# Fitting a minibinder to a lipoyl-binding domain

How does a small protein grip a surface where acidic side chains lie among hydrophobic ones? Covering a leucine releases ordered water, but covering a glutamate is costly unless a polar partner replaces the water it loses. The target, a lipoyl-binding domain-containing protein from Chloroflexota, poses this problem across its strands and adjoining loops.

Target sequence: MAKVPVYMPKFGMTMTAGLIAEWLFAEGERVERGKPIALVETEKVQTELEAPATGVLTDIRFQDGAEAPVGEIIAHVITED

The starting design is a helical minibinder of 78 residues: SRNAAFALLVFALVQLPDYDALAEAALNGDRERFFEIVSKYPVDPEYAELLRTPEDRERVFEKFKKRVEMILRFRARQ

This is the structural model for those sequences.
Amino acid sequence: MAKVPVYMPKFGMTMTAGLIAEWLFAEGERVERGKPIALVETEKVQTELEAPATGVLTDIRFQDGAEAPVGEIIAHVITED
Amino acid sequence: SRNAAFALLVFALVQLPDYDALAEAALNGDRERFFEIVSKYPVDPEYAELLRTPEDRERVFEKFKKRVEMILRFRARQ
Repeated sequence: MAKVPVYMPKFGMTMTAGLIAEWLFAEGERVERGKPIALVETEKVQTELEAPATGVLTDIRFQDGAEAPVGEIIAHVITED
Repeated sequence: SRNAAFALLVFALVQLPDYDALAEAALNGDRERFFEIVSKYPVDPEYAELLRTPEDRERVFEKFKKRVEMILRFRARQ
């Protein structure tokens, strides 16, 4: 069992933070590596944030409507490694 | 999940060329105009189901309006 961090990625060159428009899954739900788990608004585009691993989404630190700095841990995925 | 499907539909609506008109309709509470604009676009079968009943249509409208309000607040801070 491993705890994989979900980071706010840098979707644009000048991006310093992203708005979490909506989580597609709740804490405790299973997610699949490479599939969308949140929708993120930036200054220029909306884009999908993808799960970094397959497992259980946990420890959501930034709820819908919150801004997270680029590189910040916004949740974790608990895996069966 | 059904929640994810609504979120992804709203995500698609925010990206439409008519976004400004959709946003105006939503902020004015104008459901008739909102869905008139939406109806101009082809809809994937999975999204067509979410636009079928009055209850689902209302959920789409309210979720879209909330998304517009979030975007406006975020951009005002930038």

All structures here, and all verdicts on whether an edit strengthens, weakens or maintains binding, come from computation rather than measurement. Each candidate is compared with the parent sequence, the best design up to that point. Target residues are always identified as such, and all others belong to the binder.

## I71Y + R75N

In helix 5, I71 rests against target E41, and R75 forms a salt bridge with it. What happens when they become tyrosine and asparagine?

The candidate ranks far worse, with no reliable bound arrangement. Lost charge pairing or crowding by the ring could be responsible.

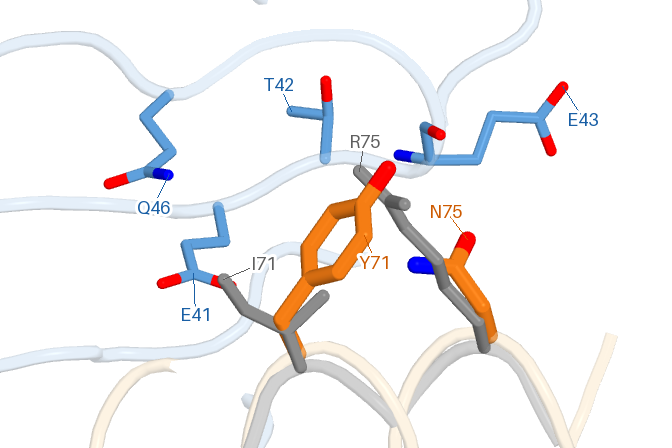
I71Y + R75N, with old side chains in gray, new ones in orange, and target E41, T42, E43 and Q46 in blue. In every panel, a dashed line is a polar contact in that particular model; some don't hold up in repeat predictions, and the text doesn't count them.

## F11P + V14R

In helix 1, F11 lies across target L39, Q46, T47 and E48, while V14 touches target Q46. How do proline and arginine fare here?

The predicted loss is large, and the binder cannot be placed confidently. Proline removes the ring and tends to break helices, making it a plausible culprit, though this pair cannot establish that.

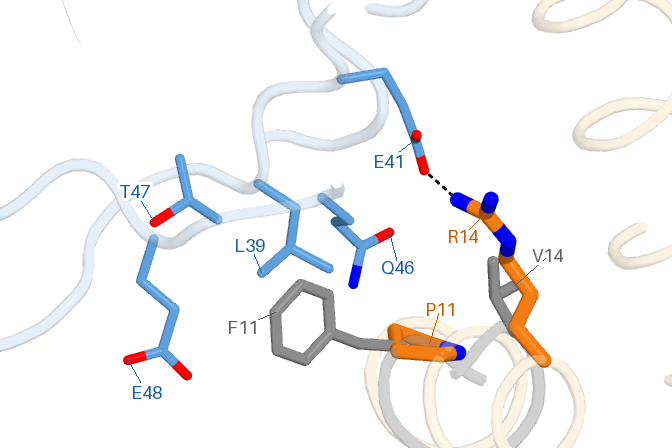
F11P + V14R beside target L39, E41, Q46, T47 and E48.

## R75H + Q78R

R75 pairs with target E41, and the terminal Q78 only grazes target E43 and E67. What if the first becomes histidine and the second arginine?

The predicted effect is negative, and the binding geometry is uncertain. Histidine is shorter and mostly neutral, and an arginine at the tail apparently does not compensate.

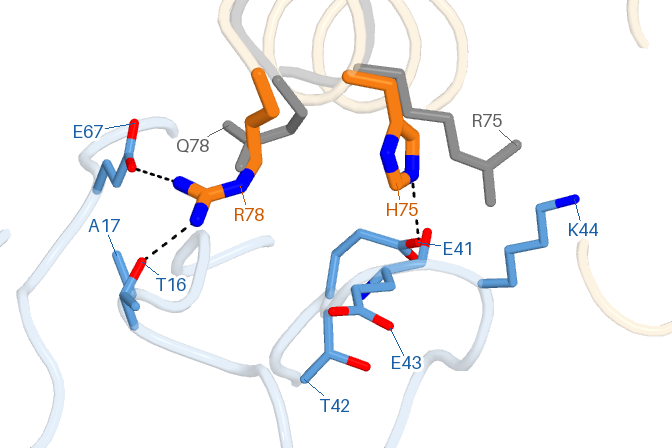
R75H + Q78R near target E41, T42, E43, K44 and E67.

## M70L + F74Q

On helix 5, M70 meets target A21, D64 and G65, and F74 covers target G18, L19, E41, T42 and E67. What do leucine and glutamine do in their places?

The modelled interface deteriorates sharply, leaving no trustworthy pose. Trading a broad ring for a polar amide probably sacrifices packing, although the branched leucine may also contribute.

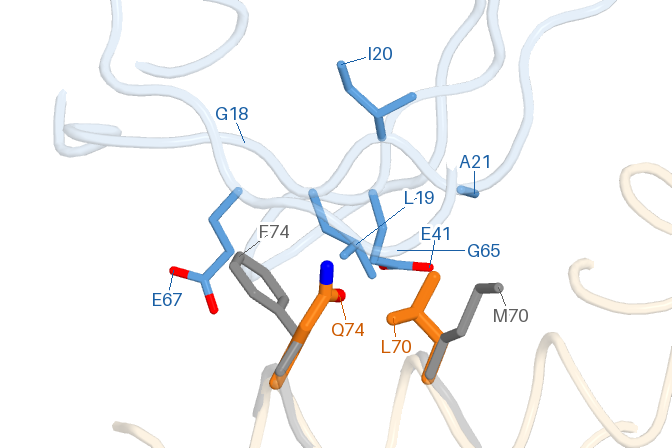
M70L + F74Q laid onto the parent's pose, near target G18, L19, A21, E41, G65 and E67.

## V14R + E69A

V14 touches target Q46, whereas E69 in helix 5 has no lasting target contact. What follows from arginine at 14 and alanine at 69?

The result is a predicted gain, and this becomes the parent sequence. R14 still touches target Q46 and now forms a salt bridge with target E41. That pairing likely helps, as might removing a negative charge from a binder facing an acidic surface. The earlier loss with F11P + V14R now points more toward proline.

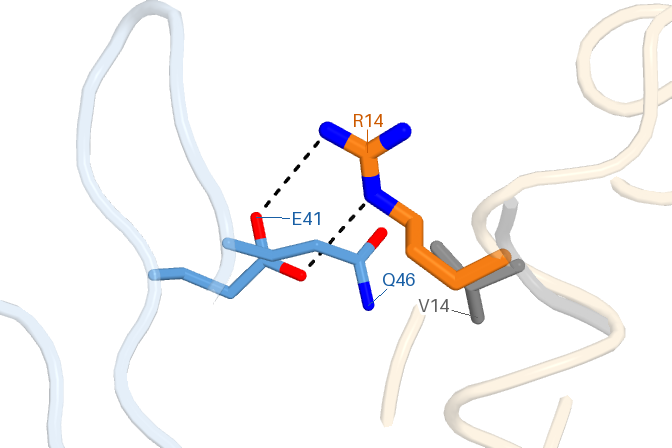
V14R with target E41 and Q46.

## Q15E + Y19K

Q15 in helix 1 leans on target Q46, while Y19 in helix 2 makes no consistent contact. How does introducing glutamate and lysine play out?

The modelled interface improves, and both edits are carried forward. E15 adds a hydrogen bond to target Q46, and M70 picks up contact with target L19. A carboxylate is a good hydrogen-bond acceptor, which may explain the gain, but an indirect role for K19 remains possible.

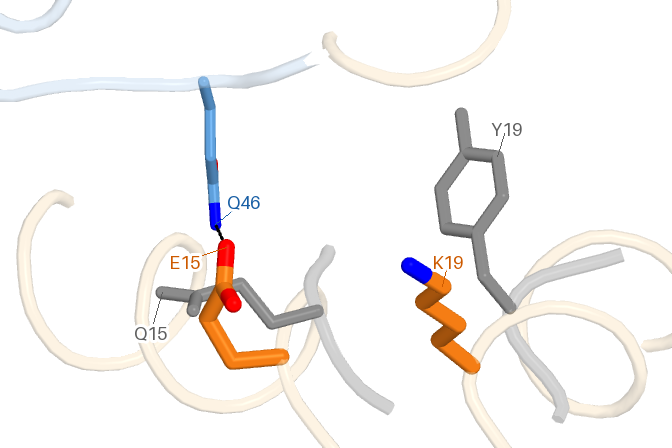
Q15E + Y19K with target Q46.

## L8N + R14V

L8 in helix 1 sits against target L24, and R14 bridges to target E41 while hydrogen-bonding to target Q46. What comes of asparagine at 8 and a return to valine at 14?

A large predicted loss follows, without a dependable pose. Valine cannot make arginine's polar bonds, and asparagine is a poor partner for leucine, so both edits may cost something.

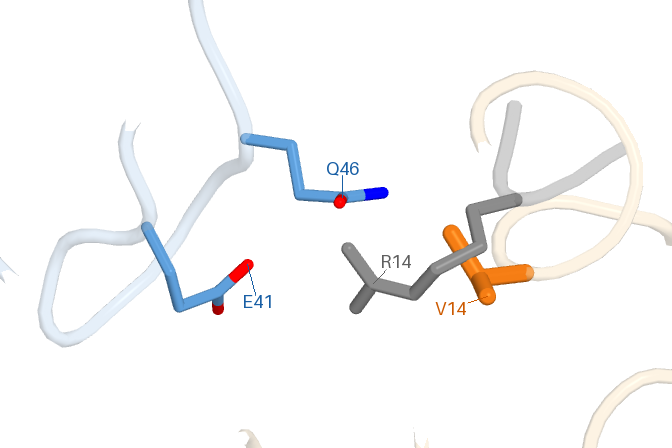
R14V beside target E41 and Q46.

## F11Y + M70T

F11 covers target L39 and Q46 through E48, with a backbone hydrogen bond to target Q46. M70 touches target L19, A21 and G65. What changes with tyrosine and threonine?

This candidate ranks worse. Y11 preserves the phenylalanine's contacts, but T70 reaches only target L19. The shorter side chain at 70 seems the likelier cause, though the added tyrosine hydroxyl is not tested alone.

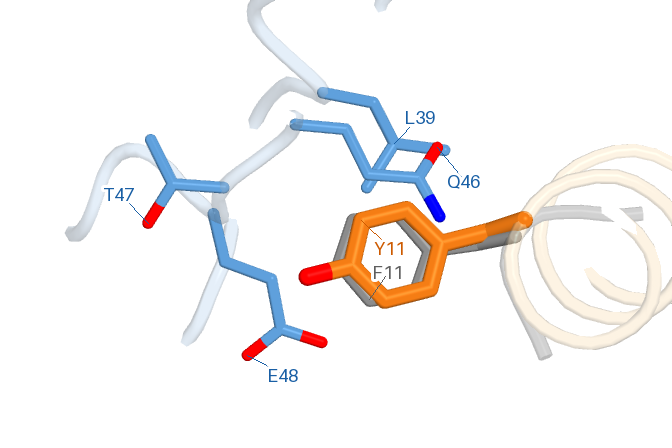
F11Y against target L39, Q46, T47 and E48.

## R67E + R75Y

R67 in helix 5 touches target A21 and pairs with target E22. R75 pairs with target E41 and hydrogen-bonds to the backbone of target T42 and E43. What happens with glutamate and tyrosine instead?

The predicted effect is strongly negative, and no credible complex emerges. E67 of the binder would probably repel target E22, while tyrosine lacks arginine's charge and fan of hydrogen-bond donors.

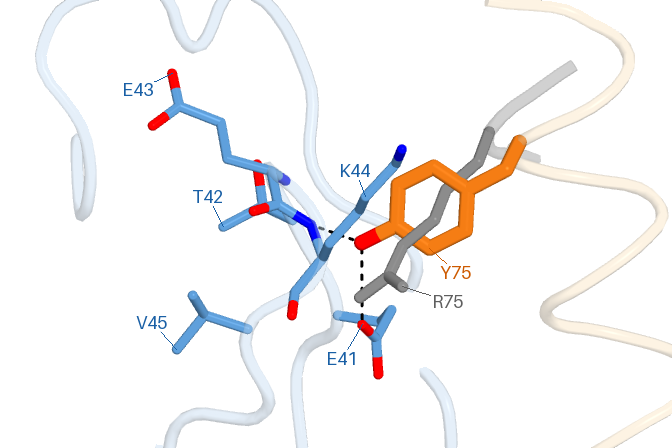
R75Y beside target E41 through V45.

## F34L + F74M

F34 in helix 3 has no stable target contact, while F74 covers target G18, L19, T42 and E67. How do leucine and methionine compare with these rings?

The candidate ranks much worse. L34 makes no steady contact either, and M74 touches only target L19 and E41. L8 loses target L24, M70 loses target L19, and the R75 salt bridge disappears. The flat ring at 74 may help seat the whole binder, though F34L could also disturb the fold.

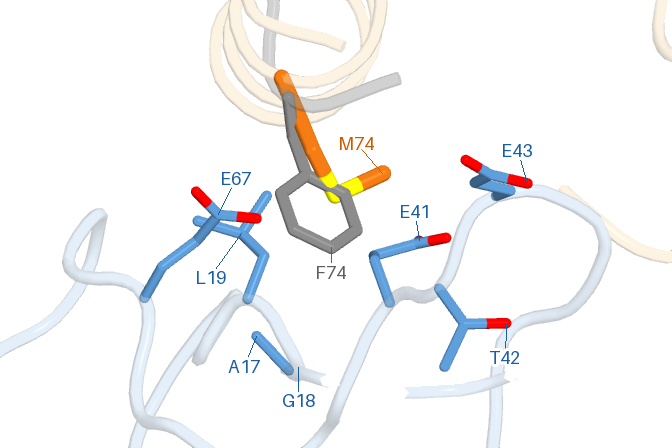
F74M among target G18, L19, E41, T42 and E67.

## A7H + F11H

A7 in helix 1 touches target E22, and F11 spans target L39 and Q46 through E48. What does histidine do at both positions?

The modelled interface deteriorates severely, and the binder's placement is unresolved. Histidine may be too bulky at 7, too polar at 11, or both.

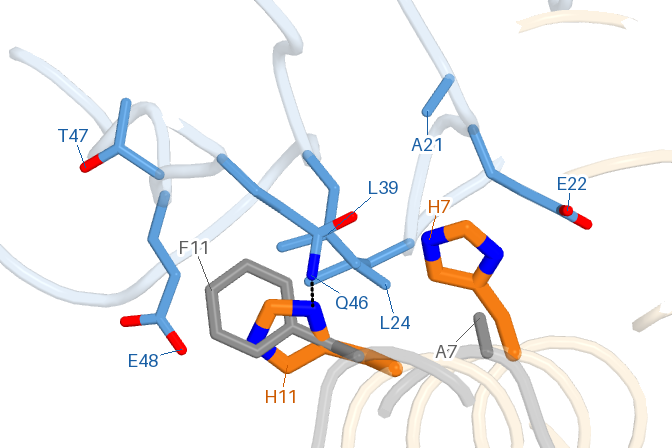
A7H + F11H near target E22, L24, L39, Q46 and E48.

## A4L + R67K

A4 in helix 1 touches target L24, and R67 engages target A21 and E22. What results from a larger hydrophobe and a different positive side chain?

The predicted loss is large, with no reliable structure to explain it. Lysine keeps the charge but may lack the necessary reach or bonding geometry, and leucine may shift helix 1.

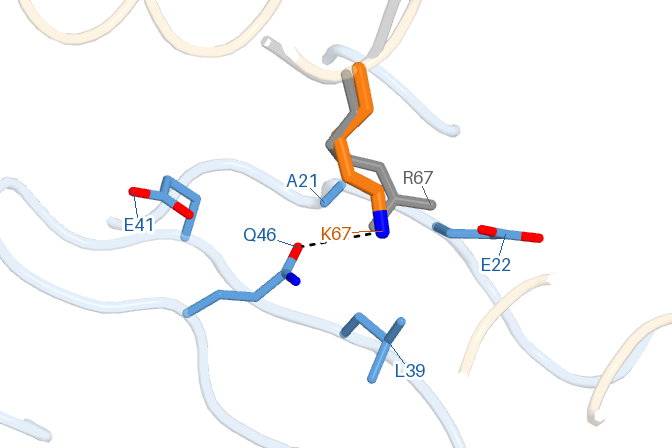
R67K near target A21, E22, L39, E41 and Q46.

## I71V

I71 rests against target E41. What does trimming it by one carbon, to valine, do?

The candidate ranks better and becomes the parent sequence. V71 still touches target E41, and Q78 now settles against target E43. The credit belongs to this lone edit, although the contacts do not fully explain it. A smaller side chain may let the end of helix 5 sit closer.

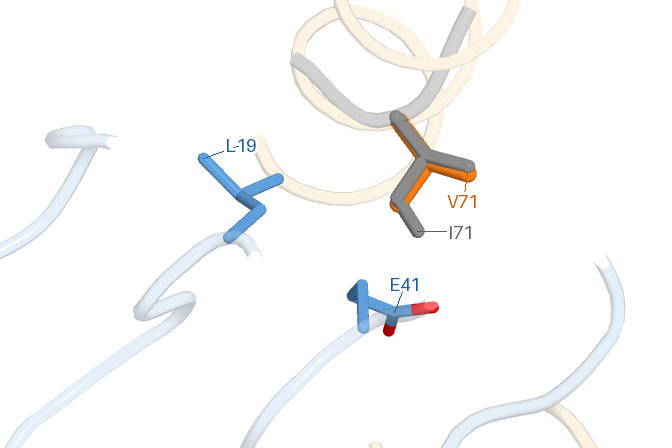
I71V with target L19 and E41.

## L8F + R67H

L8 meets target L24, while R67 touches target A21 and bridges to target E22. How do phenylalanine and histidine fit?

The predicted effect is heavily negative. F8 spreads over target L24, P36, L39 and E48, and H67 hydrogen-bonds to target E22 without a salt bridge. A4 loses target L24, F11 loses target E48, and E15 loses its hydrogen bond to target Q46. The larger ring at 8 may displace its neighbours, adding to the likely cost of the lost charge.

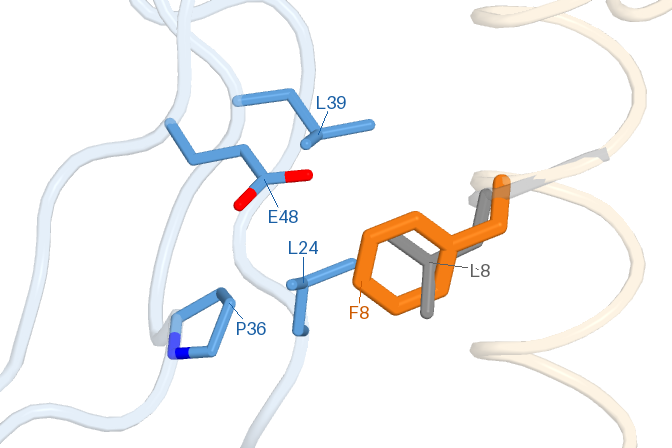
L8F among target L24, P36, L39 and E48.

## F74R

F74 lies over target G18, L19, T42 and E67. What does arginine make of this mixed patch?

The modelled interface deteriorates greatly. R74 touches target L19 and forms a salt bridge with target E67, but R75 loses its bonds to target E41 and T42, and L8 leaves target L24. A new charge pair apparently cannot replace the ring's broad packing.

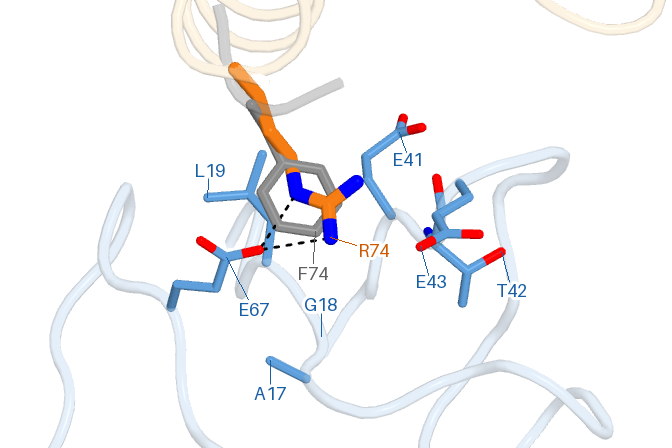
F74R among target G18, L19, E41, T42 and E67.

## A4L + R14S

A4 touches target L24, and R14 bonds to target E41 and Q46. What if the first grows to leucine while the second shrinks to serine?

This candidate ranks far worse. L4 keeps contact with target L24, but L8 loses it, and S14 only brushes target Q46. The missing arginine bonds are a likely cause, yet both candidates containing A4L fare badly, so it may share responsibility.

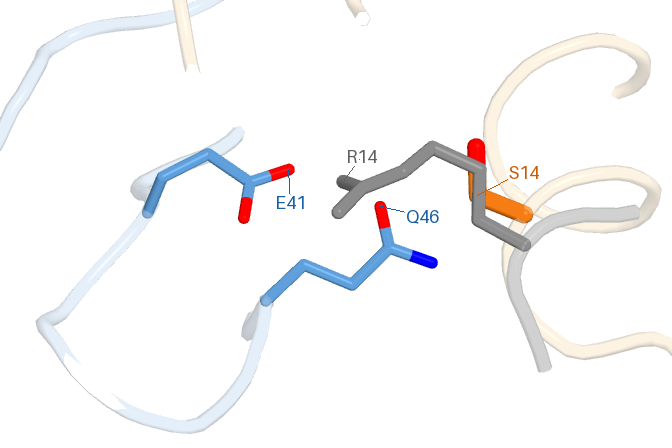
R14S beside target E41 and Q46.

## R14V + M70Q

R14 links target E41 and Q46, while M70 covers target L19, A21 and G65. Where do valine and glutamine lead?

They bring a large predicted loss. V14 scarcely reaches target Q46, and Q70 only skims the methionine's former partners. F74 gains contact with target E41, while R75 trades a backbone hydrogen bond from target E43 to target K44 and stops packing against the latter. Lost charge pairing and weaker packing plausibly combine.

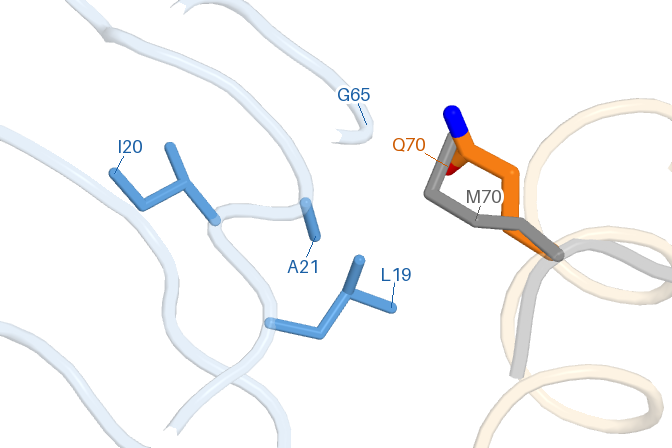
M70Q near target L19, I20, A21 and G65.

## The design with V14R + Q15E + Y19K + E69A + I71V

The best design overall ranks far better than the start, and its interface is predicted with confidence.

Final sequence: SRNAAFALLVFALRELPDKDALAEAALNGDRERFFEIVSKYPVDPEYAELLRTPEDRERVFEKFKKRVAMVLRFRARQ

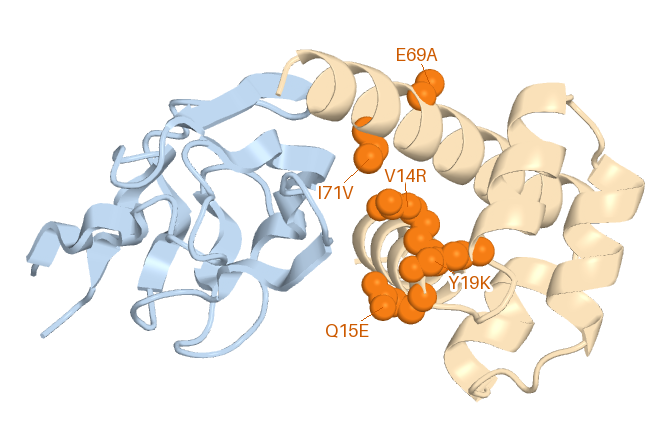
The whole final complex, with the target in pale blue, the binder in pale orange, and side chains that differ from the start as orange spheres.

## What does this target want from a binder?

The predictions favor hydrophobic packing surrounded by well-placed positive charges. Phenylalanine suits position 74, over target G18 and L19, and position 11, over target L39 and Q46 through E48. M70 supplies nonpolar reach toward target L19, A21 and G65. A4 and L8 share target L24, the small A7 fits beside target E22, and valine is preferred to isoleucine at 71.

Around this core, the models favor long basic side chains: R14 and R75 for target E41, K63 and R67 for target E22, and R77 for target E67. E15 offers target Q46 a hydrogen-bond acceptor.

The predictions argue against proline in helix 1, extra bulk at 4, 7, 8 or 71, polar replacements for the packing residues, and replacing the arginines at 14, 67 or 75. Only I71V and F74R are tested alone, and K63 and R77 are never varied, so the other preferences are inferences from paired edits and modelled contacts. Even on this acidic surface, added positive charge appears favored only where it leaves the packing intact.